Q: The target is a bacterial VRR-NUC domain-containing protein: MNGSSEKAIVGKILRFLNALPGCVARKRWGGGMGVAGDPDITGCLCGHHLEFEVKRPGEQPTVLQAKRLEEWRQAGAVVAVVTSVEEVRSILASEGLLEADGAETS

The starting minibinder is: QSESDKRFERYFYAMLFILEELAKDGELSPKSEKIYEKFKKDAEKIKNMSKKEREKVKKLNKEDMEIVKKEQ

Predicted structure:
Amino acid sequence: MNGSSEKAIVGKILRFLNALPGCVARKRWGGGMGVAGDPDITGCLCGHHLEFEVKRPGEQPTVLQAKRLEEWRQAGAVVAVVTSVEEVRSILASEGLLEADGAETS
Amino acid sequence: QSESDKRFERYFYAMLFILEELAKDGELSPKSEKIYEKFKKDAEKIKNMSKKEREKVKKLNKEDMEIVKKEQ
Repeated sequence: MNGSSEKAIVGKILRFLNALPGCVARKRWGGGMGVAGDPDITGCLCGHHLEFEVKRPGEQPTVLQAKRLEEWRQAGAVVAVVTSVEEVRSILASEGLLEADGAETS
Repeated sequence: QSESDKRFERYFYAMLFILEELAKDGELSPKSEKIYEKFKKDAEKIKNMSKKEREKVKKLNKEDMEIVKKEQ
């Protein structure tokens, strides 16, 4: 596995999210009972709904995946297309769900 | 536990996770390994840290993570 597969990235992000106090995250199963194009990861962090689409670096979401993310965003979820744990951390920090790296807040 | 306390804990555990992933890859320098051990010790104490201690820890952690990132 030269460079992380999408599956490996999803697994790492799930482990990261579930290690955060107040966070539960699950892989969304996209089989016959799922909604086509829904994000890979669904979760909740202290009452904040999370929906993340995972891609390898340089890959883009499909048109349908982008549409689903926008639907979730309009409903109030924190949404993003992410390629790494660091991107997830940065998004959570920007949403005020954890302290930002190097922020001097009071 | 206040919202500020929770945001600090998440910040701390996020940093610890990053260090643990680097340790699994076997790529921590001796300096970064000391930083990781310090983070593990601090994780045991974050509930008992005063606000003053937390501010000091955040400053040190920022410097430490800059060191770790440069060594990557």

A: The structures and binding effects described here, however plausible, are computed rather than measured.

Q: Would swapping the binder's Ser4 to Gly and Phe17 to Val strengthen its grip on the target?

A: No, the predicted grip weakens, so the parent sequence stays. On binder helix 1, Phe17 rests against target Lys12, Arg15, Phe16 and Val85, while Ser4 only grazes target Glu99. The variant cannot be placed reliably. Valine may be too small for that patch and glycine may loosen the helix, but this step cannot separate the two.

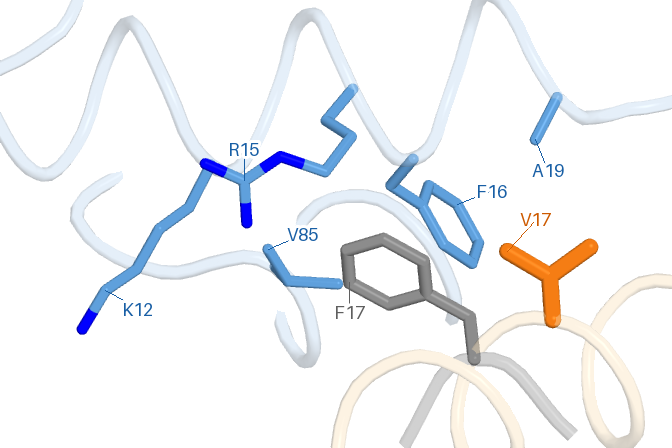
Phe17 to Val, with the old side chain gray, the new one orange, and target residues including Lys12, Arg15, Phe16 and Val85 blue. Only one of the repeated predictions is pictured each time, with dashes for its possible hydrogen bonds; only those that persist from model to model count as bonds in the text.

Q: Does the variant with Ala14 to Gln and Lys24 to Glu bind less well than the parent sequence?

A: Yes, far less well in the prediction, and both swaps are dropped. Ala14 sits against target Phe16 and Arg89, where glutamine may not fit. Lys24, further along helix 1, lies near target Arg15, so an acid looks attractive, yet no dependable binding arrangement emerges.

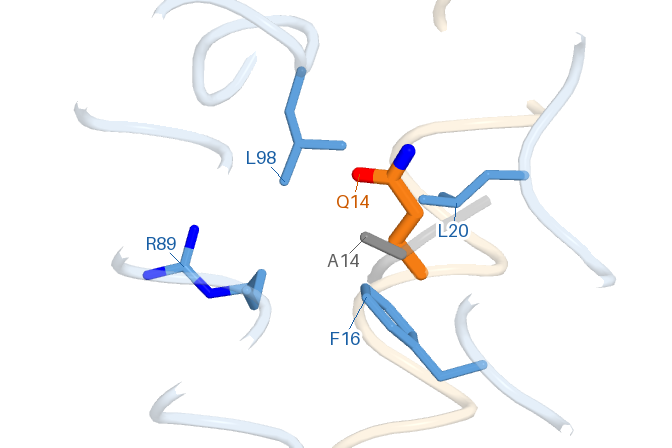
Ala14 to Gln, with target Phe16, Leu20, Arg89 and Leu98.

Q: Would Met15 to Asp count as an affinity-maturing change?

A: Yes, predicted affinity improves, and this becomes the parent sequence. Met15 on helix 1 leans on target Arg89, whereas aspartate forms a salt bridge with it. That pairing probably outweighs having the like charge of target Asp101 nearby. The binder's Tyr11 also gains a hydrogen bond to that Asp101.

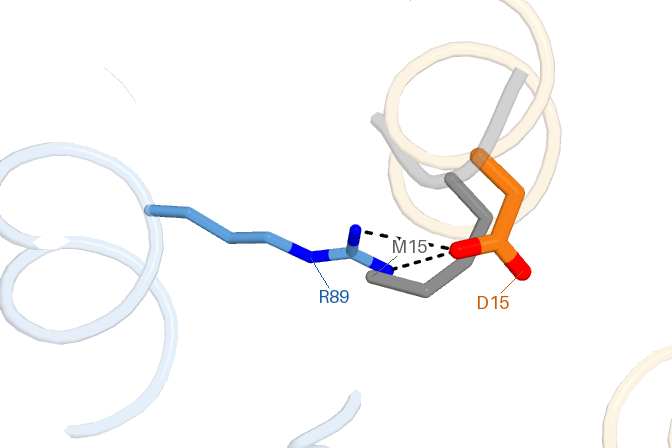
Met15 to Asp beside target Arg89.

Q: With Glu55 to Lys and Lys59 to Arg, is the binder a weaker or stronger partner?

A: Much weaker, the prediction suggests, so neither swap stays. These helix 3 positions have no lasting target contact in the parent sequence, and the variant has no trustworthy placement. The contacts do not explain the loss.

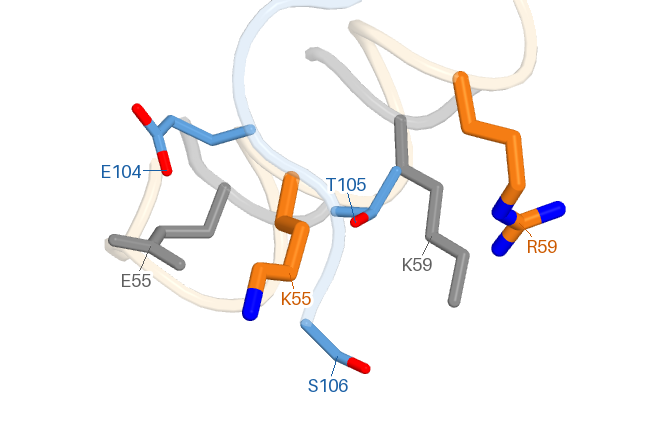
Glu55 to Lys and Lys59 to Arg, with target Glu104, Thr105 and Ser106.

Q: Should Ala14 to Met and Asp15 to Asn go into the affinity-maturation round?

A: No, they are expected to undermine binding badly. The modelled complex is uncertain, but methionine may crowd the spot where Ala14 meets target Phe16 and Arg89, and neutral asparagine cannot keep the salt bridge to that arginine. Either swap could be responsible.

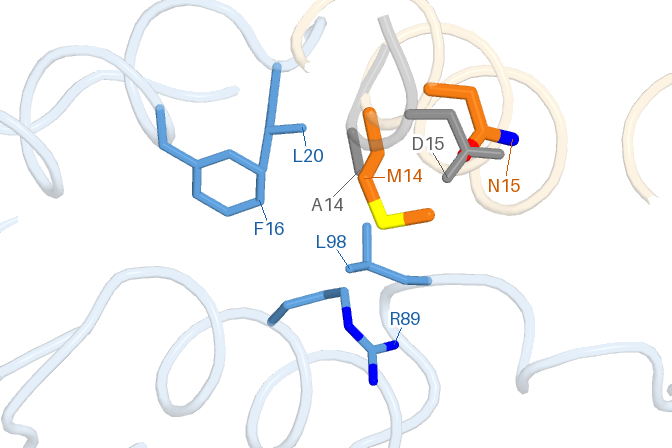
Ala14 to Met and Asp15 to Asn, with target Phe16, Leu20, Arg89 and Leu98.

Q: Would Lys24 to Asp on its own tighten the grip?

A: No, the computed grip is far weaker, so Lys24 stays. Replacing a positive charge near target Arg15 with a negative one looks helpful on paper, but the variant finds no convincing position on the target. Simple charge matching does not account for this result.

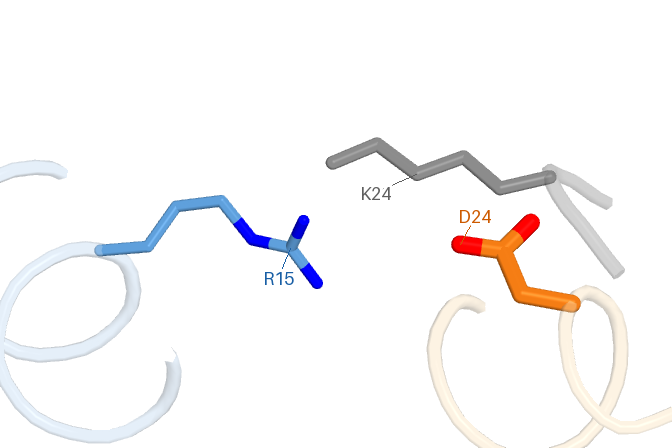
Lys24 to Asp beside target Arg15.

Q: Does the Lys59 to Gly variant bind less well than the parent sequence?

A: Yes, it is predicted to bind far less well and is set aside. Lys59 has no steady partner on the target, and the variant's placement is unclear, so contacts offer no explanation. Glycine might destabilize helix 3, though that would not explain the earlier loss in the step with arginine here.

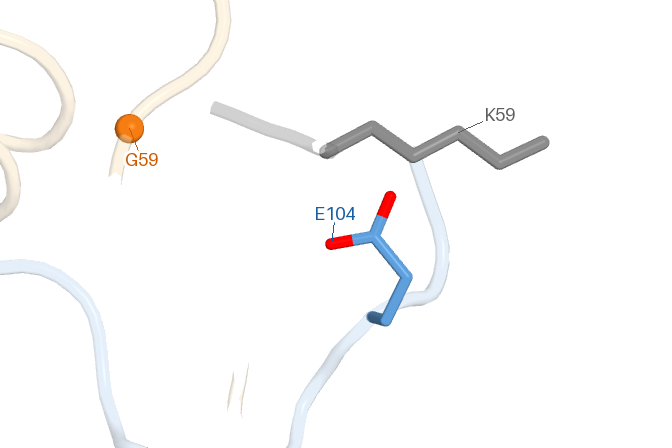
Lys59 to Gly, laid onto the earlier design's pose, with target Glu104.

Q: Would Arg7 to Lys together with Lys58 to Arg mature affinity?

A: Yes, modelled affinity rises, and both enter the parent sequence. Arg7 on helix 1 lies against target Gly96, Leu97 and Leu98, while Lys7 holds no steady contact here. On helix 3, Arg58 keeps the salt bridge to target Glu99.

Elsewhere, binder Tyr11 and Ala14 now meet target Leu98, and binder Lys62 meets target Glu99. In exchange, Tyr11 lets go of target Asp101, and binder Arg10 loses its hydrogen bond to the backbone of target Pro21. The benefit may come from this resettling, and neither swap can claim it alone.

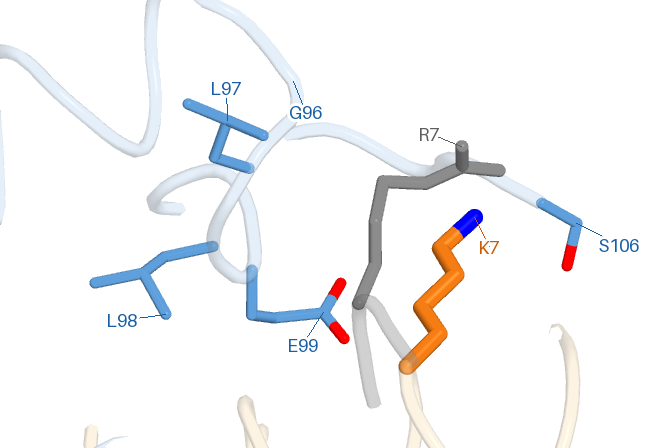
Arg7 to Lys, with target Gly96, Leu97, Leu98 and Glu99.

Q: Do Arg10 to Ile and Tyr13 to Leu make a weaker or stronger partner?

A: A far weaker one by prediction, and both are discarded. From helix 1, Arg10 lies against target Leu45, Cys46 and Leu98 and hydrogen-bonds to the backbone of target Leu97, while Tyr13 covers target Pro21. No reliable complex emerges for the variant. Isoleucine's side chain cannot make that bond, and leucine may suit proline less well than a flat ring does.

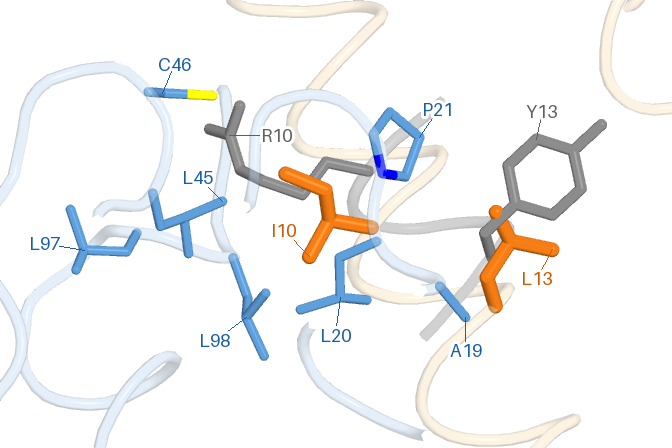
Arg10 to Ile and Tyr13 to Leu, with target Pro21, Leu45, Cys46, Leu97 and Leu98.

Q: Should Phe17 to Trp and Lys69 to His be taken forward for maturation?

A: No, predicted binding falls sharply. Tryptophan keeps the neighbours of Phe17 and adds target Ala19. On helix 3, Lys69 has a salt bridge to target Asp101, whereas histidine only brushes target Glu86 and Arg89. Binder Lys62 also loses a hydrogen bond to the backbone of target Ala100. The cost could lie in these lost polar links or in the bulkier ring.

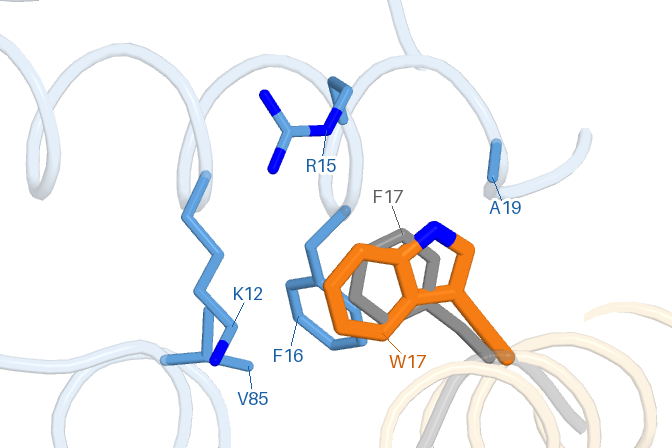
Phe17 to Trp, with target Lys12, Arg15, Phe16, Ala19 and Val85.

Q: Would Arg10 to Met alone strengthen the hold on the target?

A: No, the predicted hold is much weaker, and Arg10 stays. The variant cannot be positioned with confidence. Methionine is long and greasy enough to suit target Leu45 and Cys46, but its side chain cannot donate a hydrogen bond to the backbone of target Leu97. This isolated swap suggests that arginine's charged tip matters.

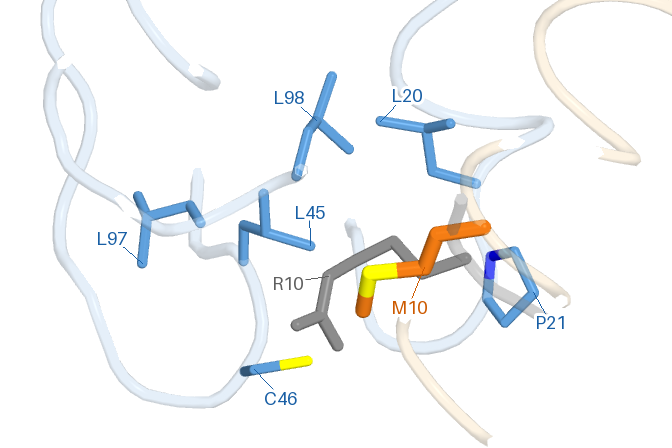
Arg10 to Met, with target Leu45, Cys46, Leu97 and Leu98.

Q: Does the variant with Glu9 to Asp and Tyr11 to Asn bind less well than the parent sequence?

A: No, it is predicted to bind better, and both helix 1 swaps are carried forward. Position 9 only skims target Pro21 either way. Asn11 keeps tyrosine's contact with target Leu98 and Glu99 and adds a hydrogen bond to the Glu99 backbone, a plausible but unisolated source of the gain.

Binder Lys7 also settles against target Leu97 and Leu98, and Arg10 shifts its packing from Leu98 to Leu97. Binder Lys69 is no longer near the like charge of target Arg89, though Lys62 loses its bond to target Ala100.

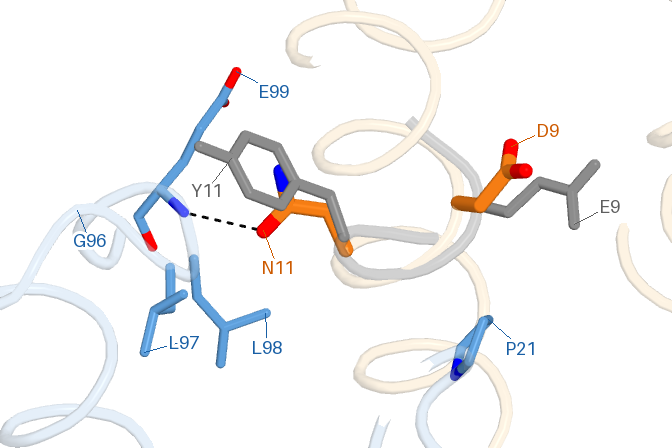
Tyr11 to Asn and Glu9 to Asp, with target Pro21, Leu97, Leu98 and Glu99.

Q: Would Tyr13 to Glu with Arg58 to Tyr be an affinity-maturing step?

A: No, it severely erodes computed affinity and is not kept. Glu13 still touches target Pro21, but without an aromatic face. Tyr58 gives up arginine's packing and salt bridge with target Glu99, and a new contact there from binder Phe8 apparently does not compensate. Both swaps may contribute.

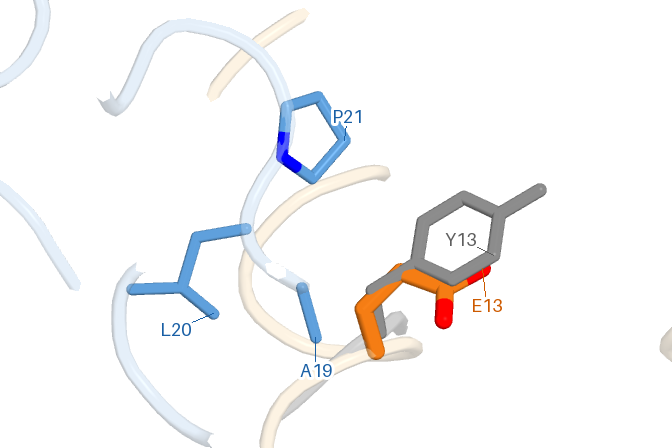
Tyr13 to Glu, with target Ala19, Leu20 and Pro21.

Q: Is the Asn11 to Phe variant a weaker or stronger partner?

A: Apparently neither: predicted binding is about level, so Asn11 stays. Phenylalanine loses the hydrogen bond to the backbone of target Glu99 but spreads across target Leu97, Leu98 and Glu99. Among other shifts, binder Glu21 gains a salt bridge to target Lys12, while Lys7 leaves those leucines. The gains and losses seem to cancel.

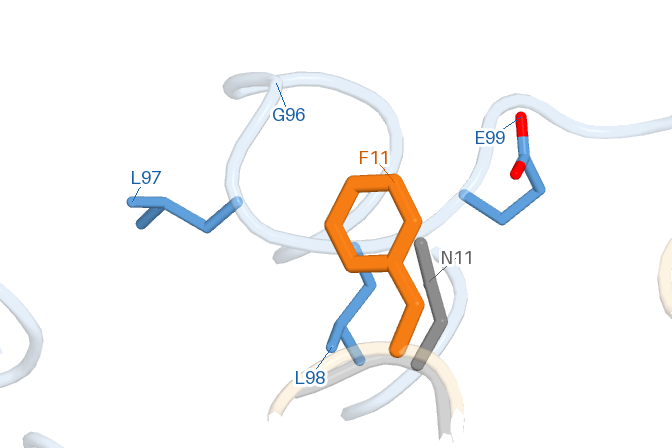
Asn11 to Phe, with target Gly96, Leu97, Leu98 and Glu99.

Q: Do Arg10 to Gly and Tyr13 to Phe belong in the maturation round?

A: No, they are expected to damage binding heavily. Phe13 still covers target Pro21, but Gly10 loses the packing against target Leu45, Cys46 and Leu97, along with the backbone hydrogen bond. Binder Lys6 now reaches that cysteine, seemingly to little avail. Given the result with methionine, losing arginine is the likelier cause.

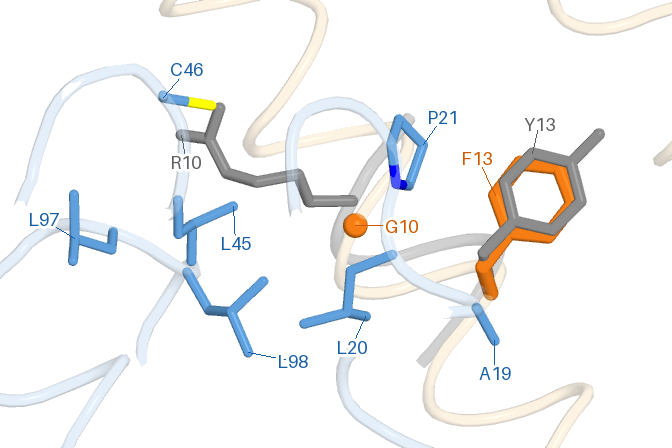
Arg10 to Gly and Tyr13 to Phe, with target Pro21, Leu45, Cys46 and Leu97.

Q: Would Asn11 to Tyr and Asp15 to Asn strengthen the grip?

A: No, the modelled grip weakens, and the parent sequence stands. Tyr11 hydrogen-bonds to target Asp101 instead of the Glu99 backbone, and Asn15 reduces the salt bridge with target Arg89 to a hydrogen bond. Binder Lys7 and Arg10 also stop packing against target Leu97. Either exchange could underlie the decline.

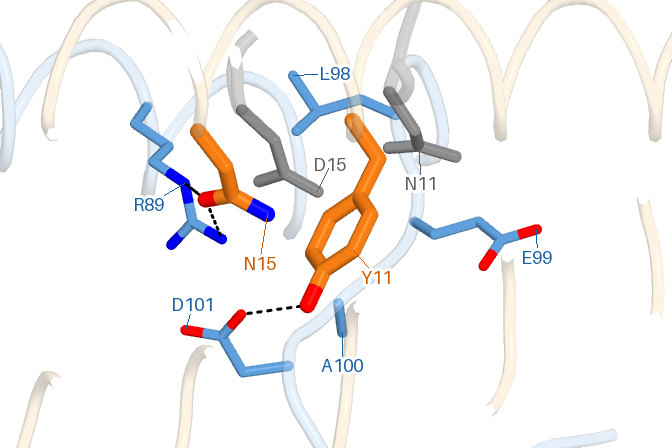
Asn11 to Tyr and Asp15 to Asn, with target Arg89, Leu98, Glu99 and Asp101.

Q: Does the variant with Asn11 to His and Phe17 to Ala bind less well than the parent sequence?

A: Yes, less well by prediction, so neither is adopted. His11 preserves the hydrogen bond to the backbone of target Glu99. Ala17 reaches only target Phe16, giving up Lys12, Arg15 and Val85. That lost coverage probably hurts despite a new salt bridge from binder Asp25 to target Lys12, although histidine may share the blame.

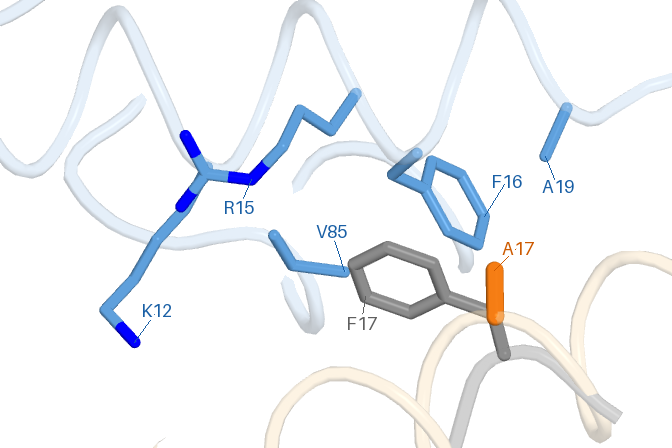
Phe17 to Ala, with target Lys12, Arg15, Phe16 and Val85.

Q: Which design comes out best overall?

A: The one carrying Arg7 to Lys, Glu9 to Asp, Tyr11 to Asn, Met15 to Asp and Lys58 to Arg. It is predicted to bind far better than the start, with a confidently modelled interface.

Its sequence is: QSESDKKFDRNFYADLFILEELAKDGELSPKSEKIYEKFKKDAEKIKNMSKKEREKVRKLNKEDMEIVKKEQ

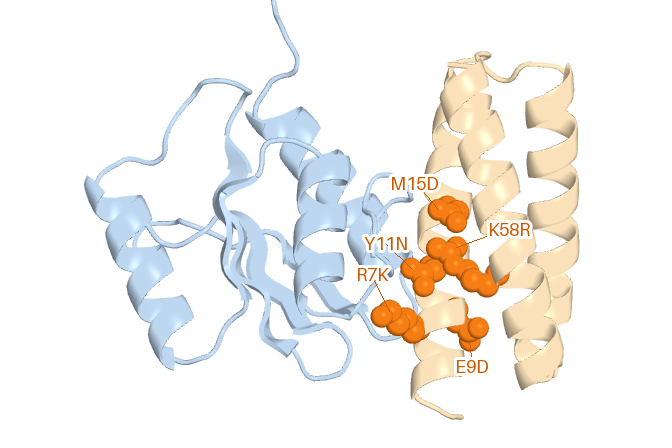
The whole final complex, with the target pale blue, the binder pale orange and the side chains that differ from the start as orange spheres.

Q: What does this target want from a binder?

A: The predictions favor an interface carried mainly by helix 1. The clearest evidence supports arginine at binder position 10, reaching the backbone of target Leu97, and aspartate at 15, pairing with target Arg89. Position 11 accepts either asparagine's hydrogen bond or phenylalanine's packing along the target loop around Glu99.

Paired swaps suggest, less firmly, an aromatic ring at 13 over target Pro21, a small residue at 14 against target Phe16, and phenylalanine at 17 across target Lys12, Arg15, Phe16 and Val85. Helix 3 adds positive charges, with Arg58 and Lys62 bridging to target Glu99 and Lys69 to target Asp101.

The predictions argue against replacing Arg10 and, more tentatively, against enlarging Ala14, resizing Phe17 or removing those salt bridges. They also disfavor an acid at binder position 24 and glycine at 59, for reasons the contacts do not reveal.